User: The target is a rubrerythrin diiron-binding domain-containing protein from a candidate division WOR-3 bacterium.

Target sequence: MTTDSEILAGLRDAILTEHTGSSFYTIAAENTEDPKGREVFRMLAAEEDLHQRYLKKQYALIAGGRDPDPLAVSDTAALLEGDSPVFSTGIRDRIADAHREMTVLSVGLQLELNTISRYRELAERAGRPGLREFYDQLRTWEEGHARALERQSRLLREAYWDAAGFAPF

Starting minibinder: DEIEVKFEQFMKKLDPEQREELEREVERLLRNADSPEAEDQIFAIFLIAYRIFGPKNNKKAVKQVLKKLKKIAEDLEELDD

Predicted complex (target, then binder):
Amino acid sequence: MTTDSEILAGLRDAILTEHTGSSFYTIAAENTEDPKGREVFRMLAAEEDLHQRYLKKQYALIAGGRDPDPLAVSDTAALLEGDSPVFSTGIRDRIADAHREMTVLSVGLQLELNTISRYRELAERAGRPGLREFYDQLRTWEEGHARALERQSRLLREAYWDAAGFAPF
Amino acid sequence: DEIEVKFEQFMKKLDPEQREELEREVERLLRNADSPEAEDQIFAIFLIAYRIFGPKNNKKAVKQVLKKLKKIAEDLEELDD
Repeated sequence: MTTDSEILAGLRDAILTEHTGSSFYTIAAENTEDPKGREVFRMLAAEEDLHQRYLKKQYALIAGGRDPDPLAVSDTAALLEGDSPVFSTGIRDRIADAHREMTVLSVGLQLELNTISRYRELAERAGRPGLREFYDQLRTWEEGHARALERQSRLLREAYWDAAGFAPF
Repeated sequence: DEIEVKFEQFMKKLDPEQREELEREVERLLRNADSPEAEDQIFAIFLIAYRIFGPKNNKKAVKQVLKKLKKIAEDLEELDD
């Protein structure tokens, strides 16, 4: 049986996890020269900040003896769309930036996969249907981030291959 | 294991005042997180900063990490208001 104390500890852990992601994307945005890449990292940081807000709301509800309140469908809309490229087409001319950006995308993907796993565990231990649904909603949202990062990593690798590695020798 | 070695190497390069301030903010965070995973999360923030900024600009990296740690501690402290 999951106690209110264990639920609140889980929410504190989730808030810390979201801060890790927000910190990464903020630092990545500050250190990315490509303007489209900067914009996307800022958008990812902003979505992690939204997750923090929603987690704090759940904390306050449960600490106040209230039932958890899952997100509305409109609240879970991701800022990023499917196949839109993250980095500008000009990144091919900056091969050194492509290497760094591939590293940043790889780290971001690892963080998202870790966050997905943590939300899965939190949902399993939630003990209340509304809280379980809330964590499942956040997990699904983070799965969208992972897909976007994985797709952008693929697009960047293809652009890098065209510029650097596909030329005949 | 490799992460802890890199973290310790990073800490040794800080001047004593920065190291003390960082240790205080980490302790503050650990008290407020109330989570066995909190130490790993804090290490992750440091390693992210280390990988992105590297040793070229350690003073700037430390300032950014301290800013983030203080913000996190404030958020966690405000949860129980």

Expert: Every structure and outcome here comes from computation, with nothing measured in an assay.

User: How do the binder mutations L29W and A33L affect complex formation?

Expert: Complex formation is predicted to be disfavoured, so both are dropped. Binder Leu29 only grazes target Leu16, as Ala33 does target Arg12 and Leu16. The variant cannot be placed reliably. Added bulk may crowd this edge, but the mutations' effects cannot be separated.

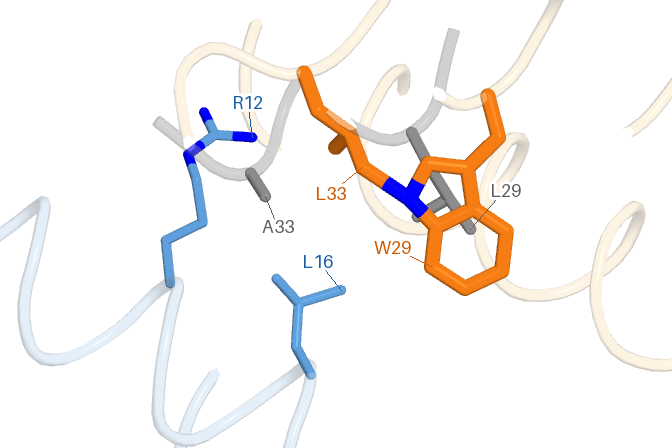
L29W and A33L near target Arg12 and Leu16, with old side chains gray, new ones orange and target residues blue. Only one of the repeated predictions is pictured each time, with dashes for its possible hydrogen bonds; the text goes by what most predictions agree on, which may be fewer bonds.

User: Where does the I45Q, I48W variant land relative to the parent sequence?

Expert: On par in the prediction, so the parent stays. Binder Ile45 packs against target Thr20, whereas Gln45 only brushes Thr20 and Ser23. Trp48 keeps Ile48's contacts with target Phe24 and Leu111 and adds Thr20 and Val107. The broader ring may offset the looser contact at 45.

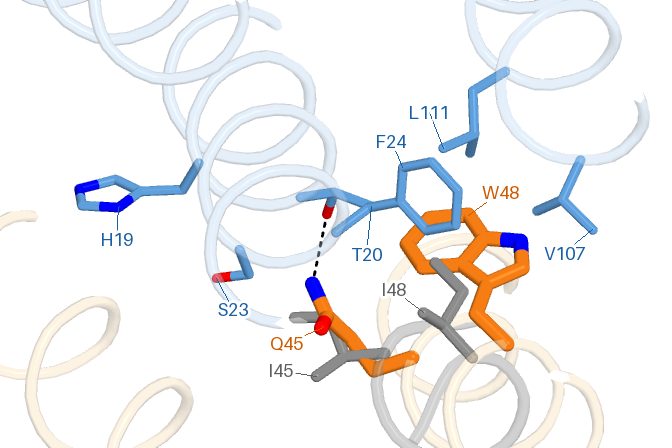
I48W and I45Q with target His19, Thr20, Ser23, Phe24, Val107 and Leu111.

User: Is a variant with E37K, I48Q and K68S expected to keep, gain or lose binding?

Expert: It is predicted to keep about the same binding, and is not carried forward. Binder Glu37 sits near the like-charged target Asp13, while Lys37 trades that for a like charge at target Arg118. Gln48 retains target Phe24 but loses Leu111. Ser68 replaces lysine's packing on target Ser23 and Thr26 with a hydrogen bond to Ser23. Gains and losses may cancel.

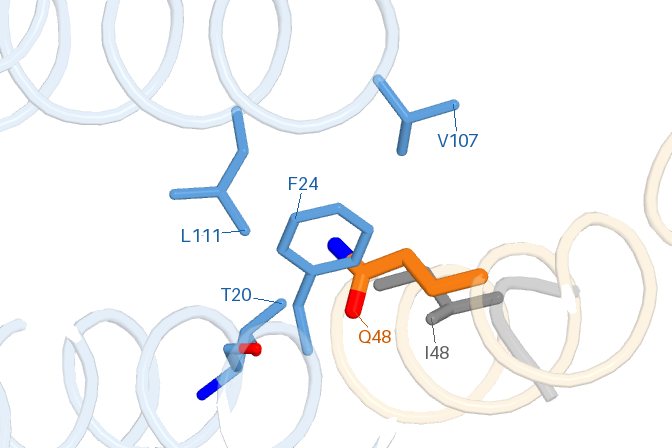
I48Q with target Thr20, Phe24, Val107 and Leu111.

User: What do I48L, A61V and L76M do to complex formation?

Expert: Complex formation is predicted to be favoured, and this becomes the parent sequence. Binder residue 48 shifts from target Phe24 and Leu111 to Val107. Val61 skims target Asn31, where alanine had no lasting contact. Leu76 packs on target Ile15 and has a backbone hydrogen bond with Arg12, whereas Met76 lies against Arg12 and Leu16. Binder Asp34 also gains a salt bridge to target Arg12. Flexible methionine may fit this surface better, though the credit belongs to the set.

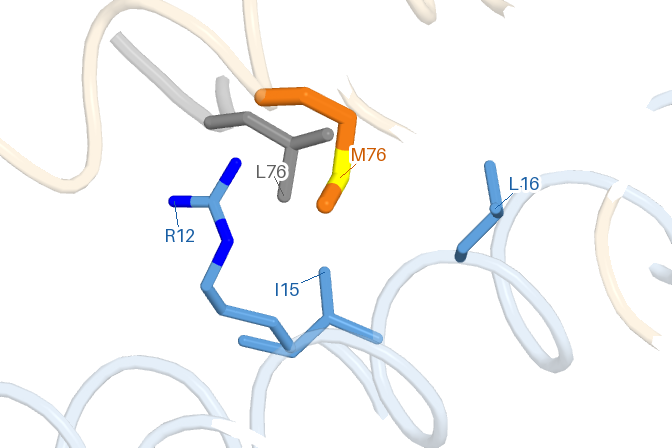
L76M with target Arg12, Ile15 and Leu16.

User: How does a trial of F53L and D75H compare with the parent?

Expert: It is predicted to fall below it, and is dropped. Binder Phe53 spreads across target Ile27, Ala28, Asn31, Arg100 and Val104, while Leu53 hardly reaches Asn31. His75 preserves Asp75's hydrogen bond and packing with target His19, but loses the salt bridge to target Lys56. Losing the ring, the charge or both could explain the decline.

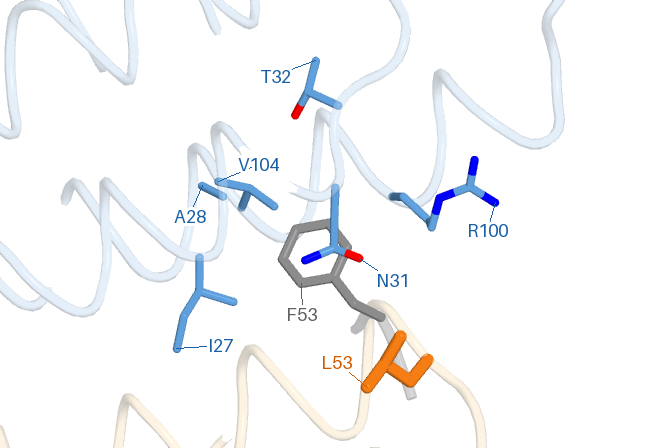
F53L with target Ile27, Ala28, Asn31, Thr32, Arg100 and Val104.

User: Should E37A, F46L and D75F together keep, gain or lose binding?

Expert: A large loss of binding is predicted, so the parent stands. Binder Glu37 and Phe46 make only glancing contact with target Arg118 and Ile27, respectively, but Asp75 engages target His19 and Lys56. No dependable binding position emerges for the variant. Phenylalanine can supply neither aspartate's hydrogen bond nor its salt bridge, making D75F a plausible, unisolated cause.

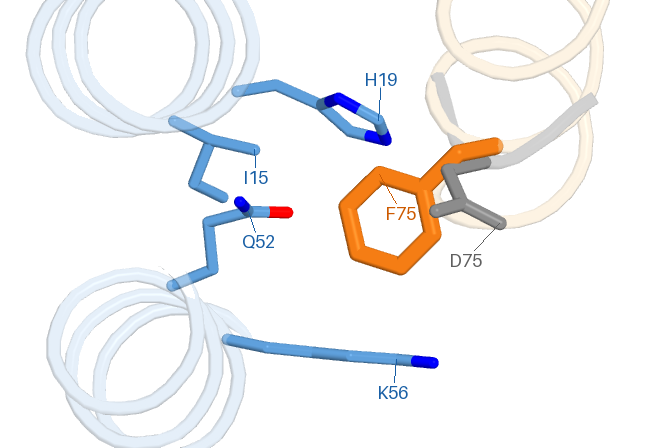
D75F with target Ile15, His19, Gln52 and Lys56.

User: What is the effect of L79A on complex formation?

Expert: Complex formation is predicted to be strongly disfavoured, so leucine stays. Binder Leu79 nestles against target Arg12, Ile15 and Tyr59, and with alanine the arrangement of the complex becomes uncertain. A methyl group is probably too short to fill that space. As a lone mutation, this points to Leu79 as an anchor.

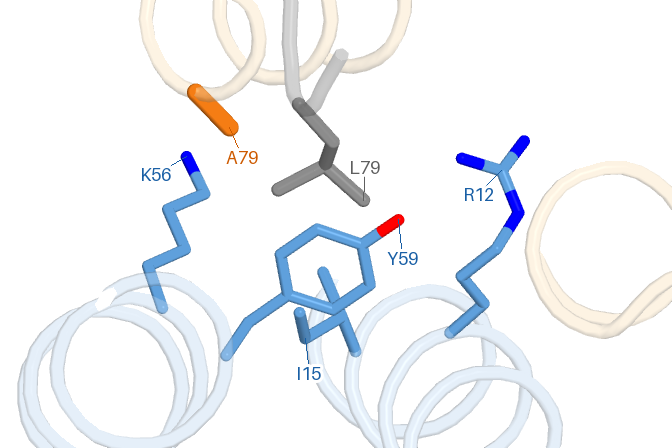
L79A, laid onto the parent's pose, with target Arg12, Ile15, Lys56 and Tyr59.

User: Where do F46W and M76L put the design relative to the parent?

Expert: Below it in the prediction, so neither is kept. Binder Phe46 grazes target Ile27, and Trp46 finds no lasting contact. Going from Met76 back to leucine exchanges packing on target Arg12 and Leu16 for faint contact with Arg12 and Ile15. That fits a preference for methionine, although the tryptophan may contribute.

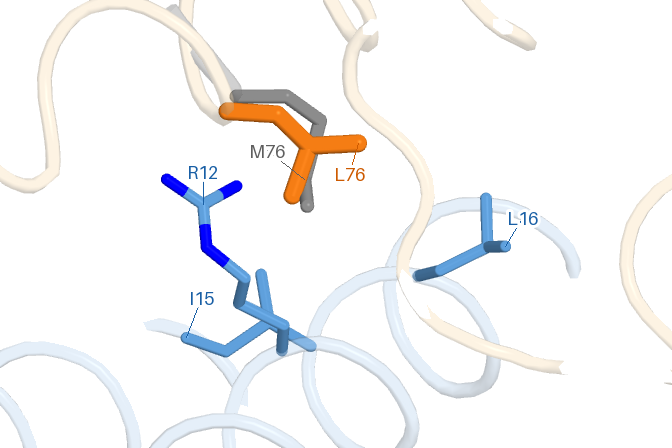
M76L with target Arg12, Ile15 and Leu16.

User: Is binding expected to hold, rise or fall with I42E, F53D and D75N?

Expert: Predicted binding falls sharply, and the parent is retained. In the parent, binder Ile42 rests on target Leu16, Phe53 covers the patch around target Ile27 and Val104, and Asp75 pairs with target Lys56. The variant has no trustworthy placement. It brings acids to largely nonpolar surfaces and removes a salt bridge's charge, any of which could be costly.

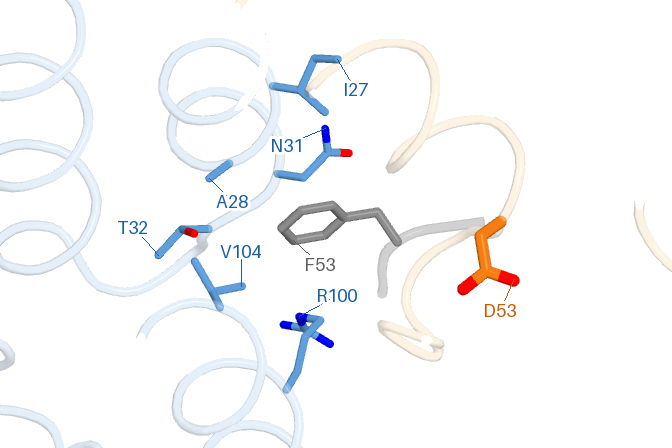
F53D, laid onto the parent's pose, with target Ile27, Ala28, Asn31, Thr32, Arg100 and Val104.

User: How does complex formation respond to I45L, M76R and L79Y?

Expert: It is predicted to be heavily disfavoured, and these mutations are discarded. Binder Ile45 packs against target Thr20, Phe24 and Leu111, while Met76 and Leu79 both lean on target Arg12. The new contacts are unknown because the variant does not dock convincingly. Arg76 might repel target Arg12, Tyr79 might be too bulky, and Leu45 might fit differently.

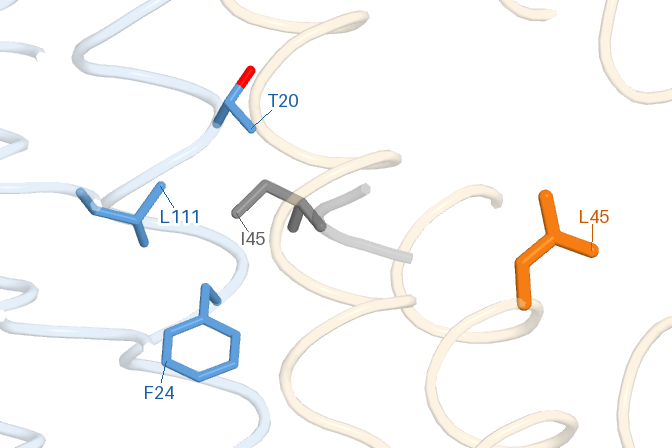
I45L, laid onto the parent's pose, with target Thr20, Phe24 and Leu111.

User: Where does L29P land against the parent?

Expert: Level with it in the prediction, so the parent is unchanged. Binder Leu29's faint touch on target Leu16 disappears with proline, suggesting that it contributes little. Proline usually disrupts helices, and the contacts do not explain why it is tolerated in the second helix.

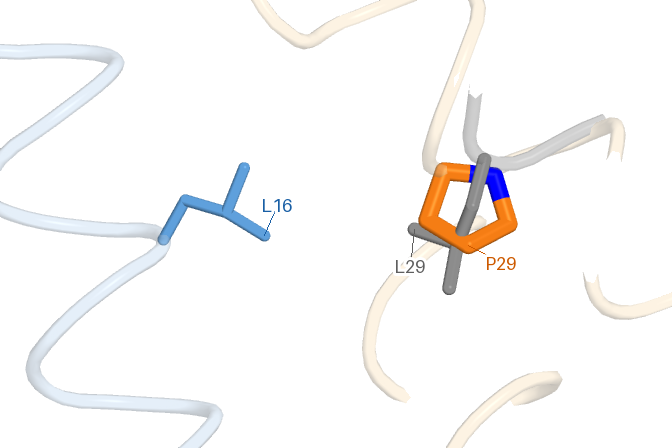
L29P beside target Leu16.

User: Is K68R expected to keep, gain or lose binding?

Expert: It is predicted to gain binding, and Arg68 joins the parent sequence. Binder Lys68 packs on target Ser23 and Thr26. Arginine keeps that packing, extends it to Ile27 and hydrogen-bonds to Ser22 and Ser23. The charge is unchanged, so the benefit probably comes from combining reach with a broad hydrogen-bonding head. The earlier Ser68 offered a hydrogen bond without that packing.

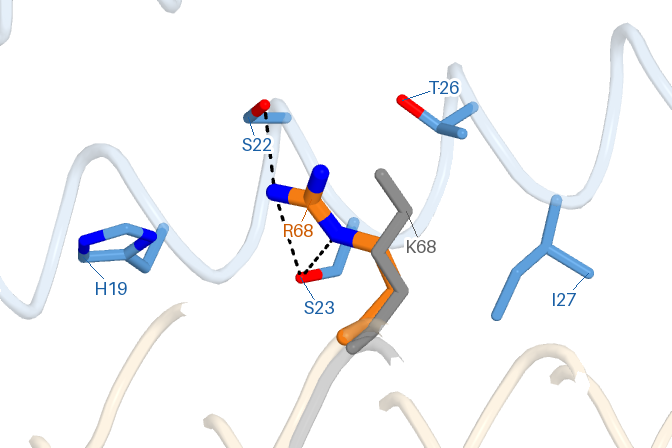
K68R with target His19, Ser22, Ser23, Thr26 and Ile27.

User: What does I72E do to complex formation?

Expert: Complex formation is predicted to be disfavoured, so isoleucine remains. Like binder Ile72, Glu72 packs on target His19, and it adds a hydrogen bond to target Ser23. However, binder Gln64 loses its packing on target Ile27, as does Asp75 on target Lys56. The new bond may not repay the cost of partly burying a charge.

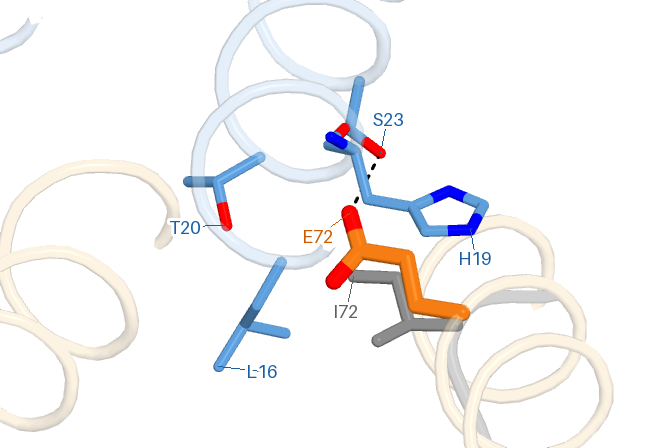
I72E with target Leu16, His19, Thr20 and Ser23.

User: Where does the A49L, K56Q variant stand relative to the parent?

Expert: Above it in the prediction, and both mutations are carried forward. Binder Ala49 touches target Ile27, while Leu49 reaches Phe24 as well, even as binder Phe46 and Phe53 leave Ile27 and Ile52 leaves Phe24. Binder residue 56 only brushes target Arg100, before and after. Fuller hydrophobic packing is a plausible cause, though removing a positive charge near that arginine could also help.

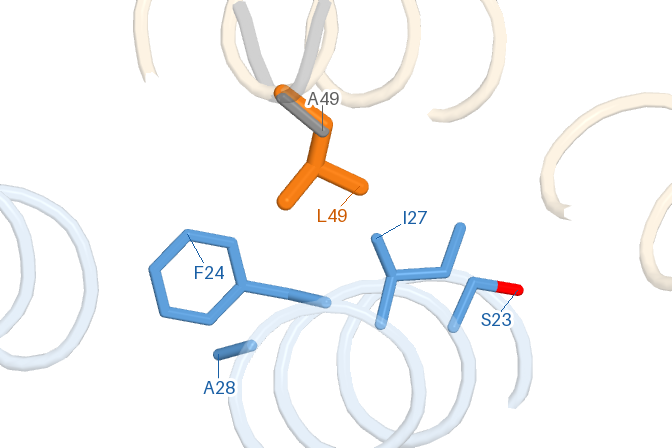
A49L with target Ser23, Phe24, Ile27 and Ala28.

User: Should binding hold, rise or fall with E37K and M76N?

Expert: Predicted binding drops steeply, and neither is adopted. Binder Glu37 grazes target Arg118, whereas Lys37 forms a salt bridge with target Glu121. Asn76 has a backbone hydrogen bond with target Arg12 but loses methionine's packing on Arg12 and Leu16. Binder Ile45 also loses target Leu111, and Asp80 its hydrogen bond to target Tyr59. Since E37K appeared earlier in a neutral combination, the short, polar Asn76 is the likelier cause.

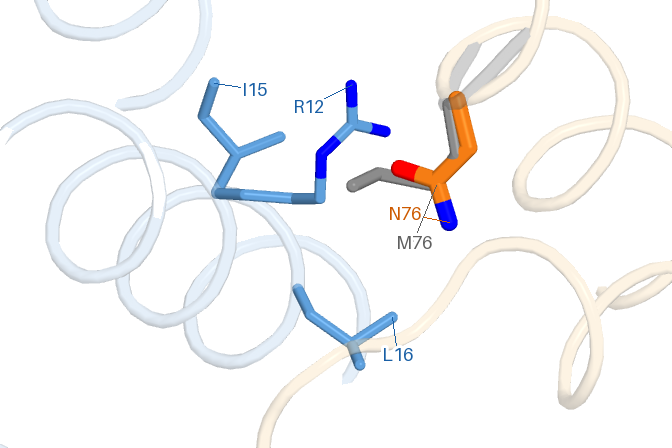
M76N with target Arg12, Ile15 and Leu16.

User: Which design is best overall?

Expert: The one carrying I48L, A49L, K56Q, A61V, K68R and L76M, which is predicted to bind far better than the start, with a confidently modelled interface.

Final sequence: DEIEVKFEQFMKKLDPEQREELEREVERLLRNADSPEAEDQIFAIFLLLYRIFGPQNNKKVVKQVLKRLKKIAEDMEELDD

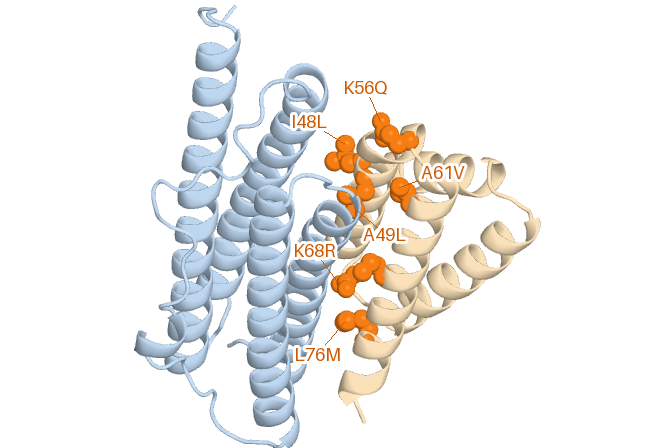
The final complex, with the target pale blue, the binder pale orange and side chains that differ from the start as orange spheres.

User: What does this target want from a binder?

Expert: The predictions favour hydrophobic packing flanked by well-placed polar groups. On the binder's third helix, Ile45, Leu48 and Leu49 cover target Phe24, Ile27, Val107 and Leu111, while aromatic Phe53 spans target Ala28, Asn31, Arg100 and Val104. On the fourth, they favour nonpolar Ile72 against target His19, Met76 against Arg12 and Leu16, and Leu79 against Arg12, Ile15 and Tyr59.

Among the binder's polar residues, they favour Arg68 for target Ser22 and Ser23, and acidic Asp75 for target His19 and Lys56. Binder Asp34 and Asp80 also form modelled salt bridges with target Arg12.

The single mutations give the clearest guidance, favouring arginine at binder position 68 and arguing against alanine at 79 or glutamate at 72. On evidence from combined mutations only, the predictions also disfavour replacing Phe53, removing Asp75's charge, or putting a polar or charged side chain at 76.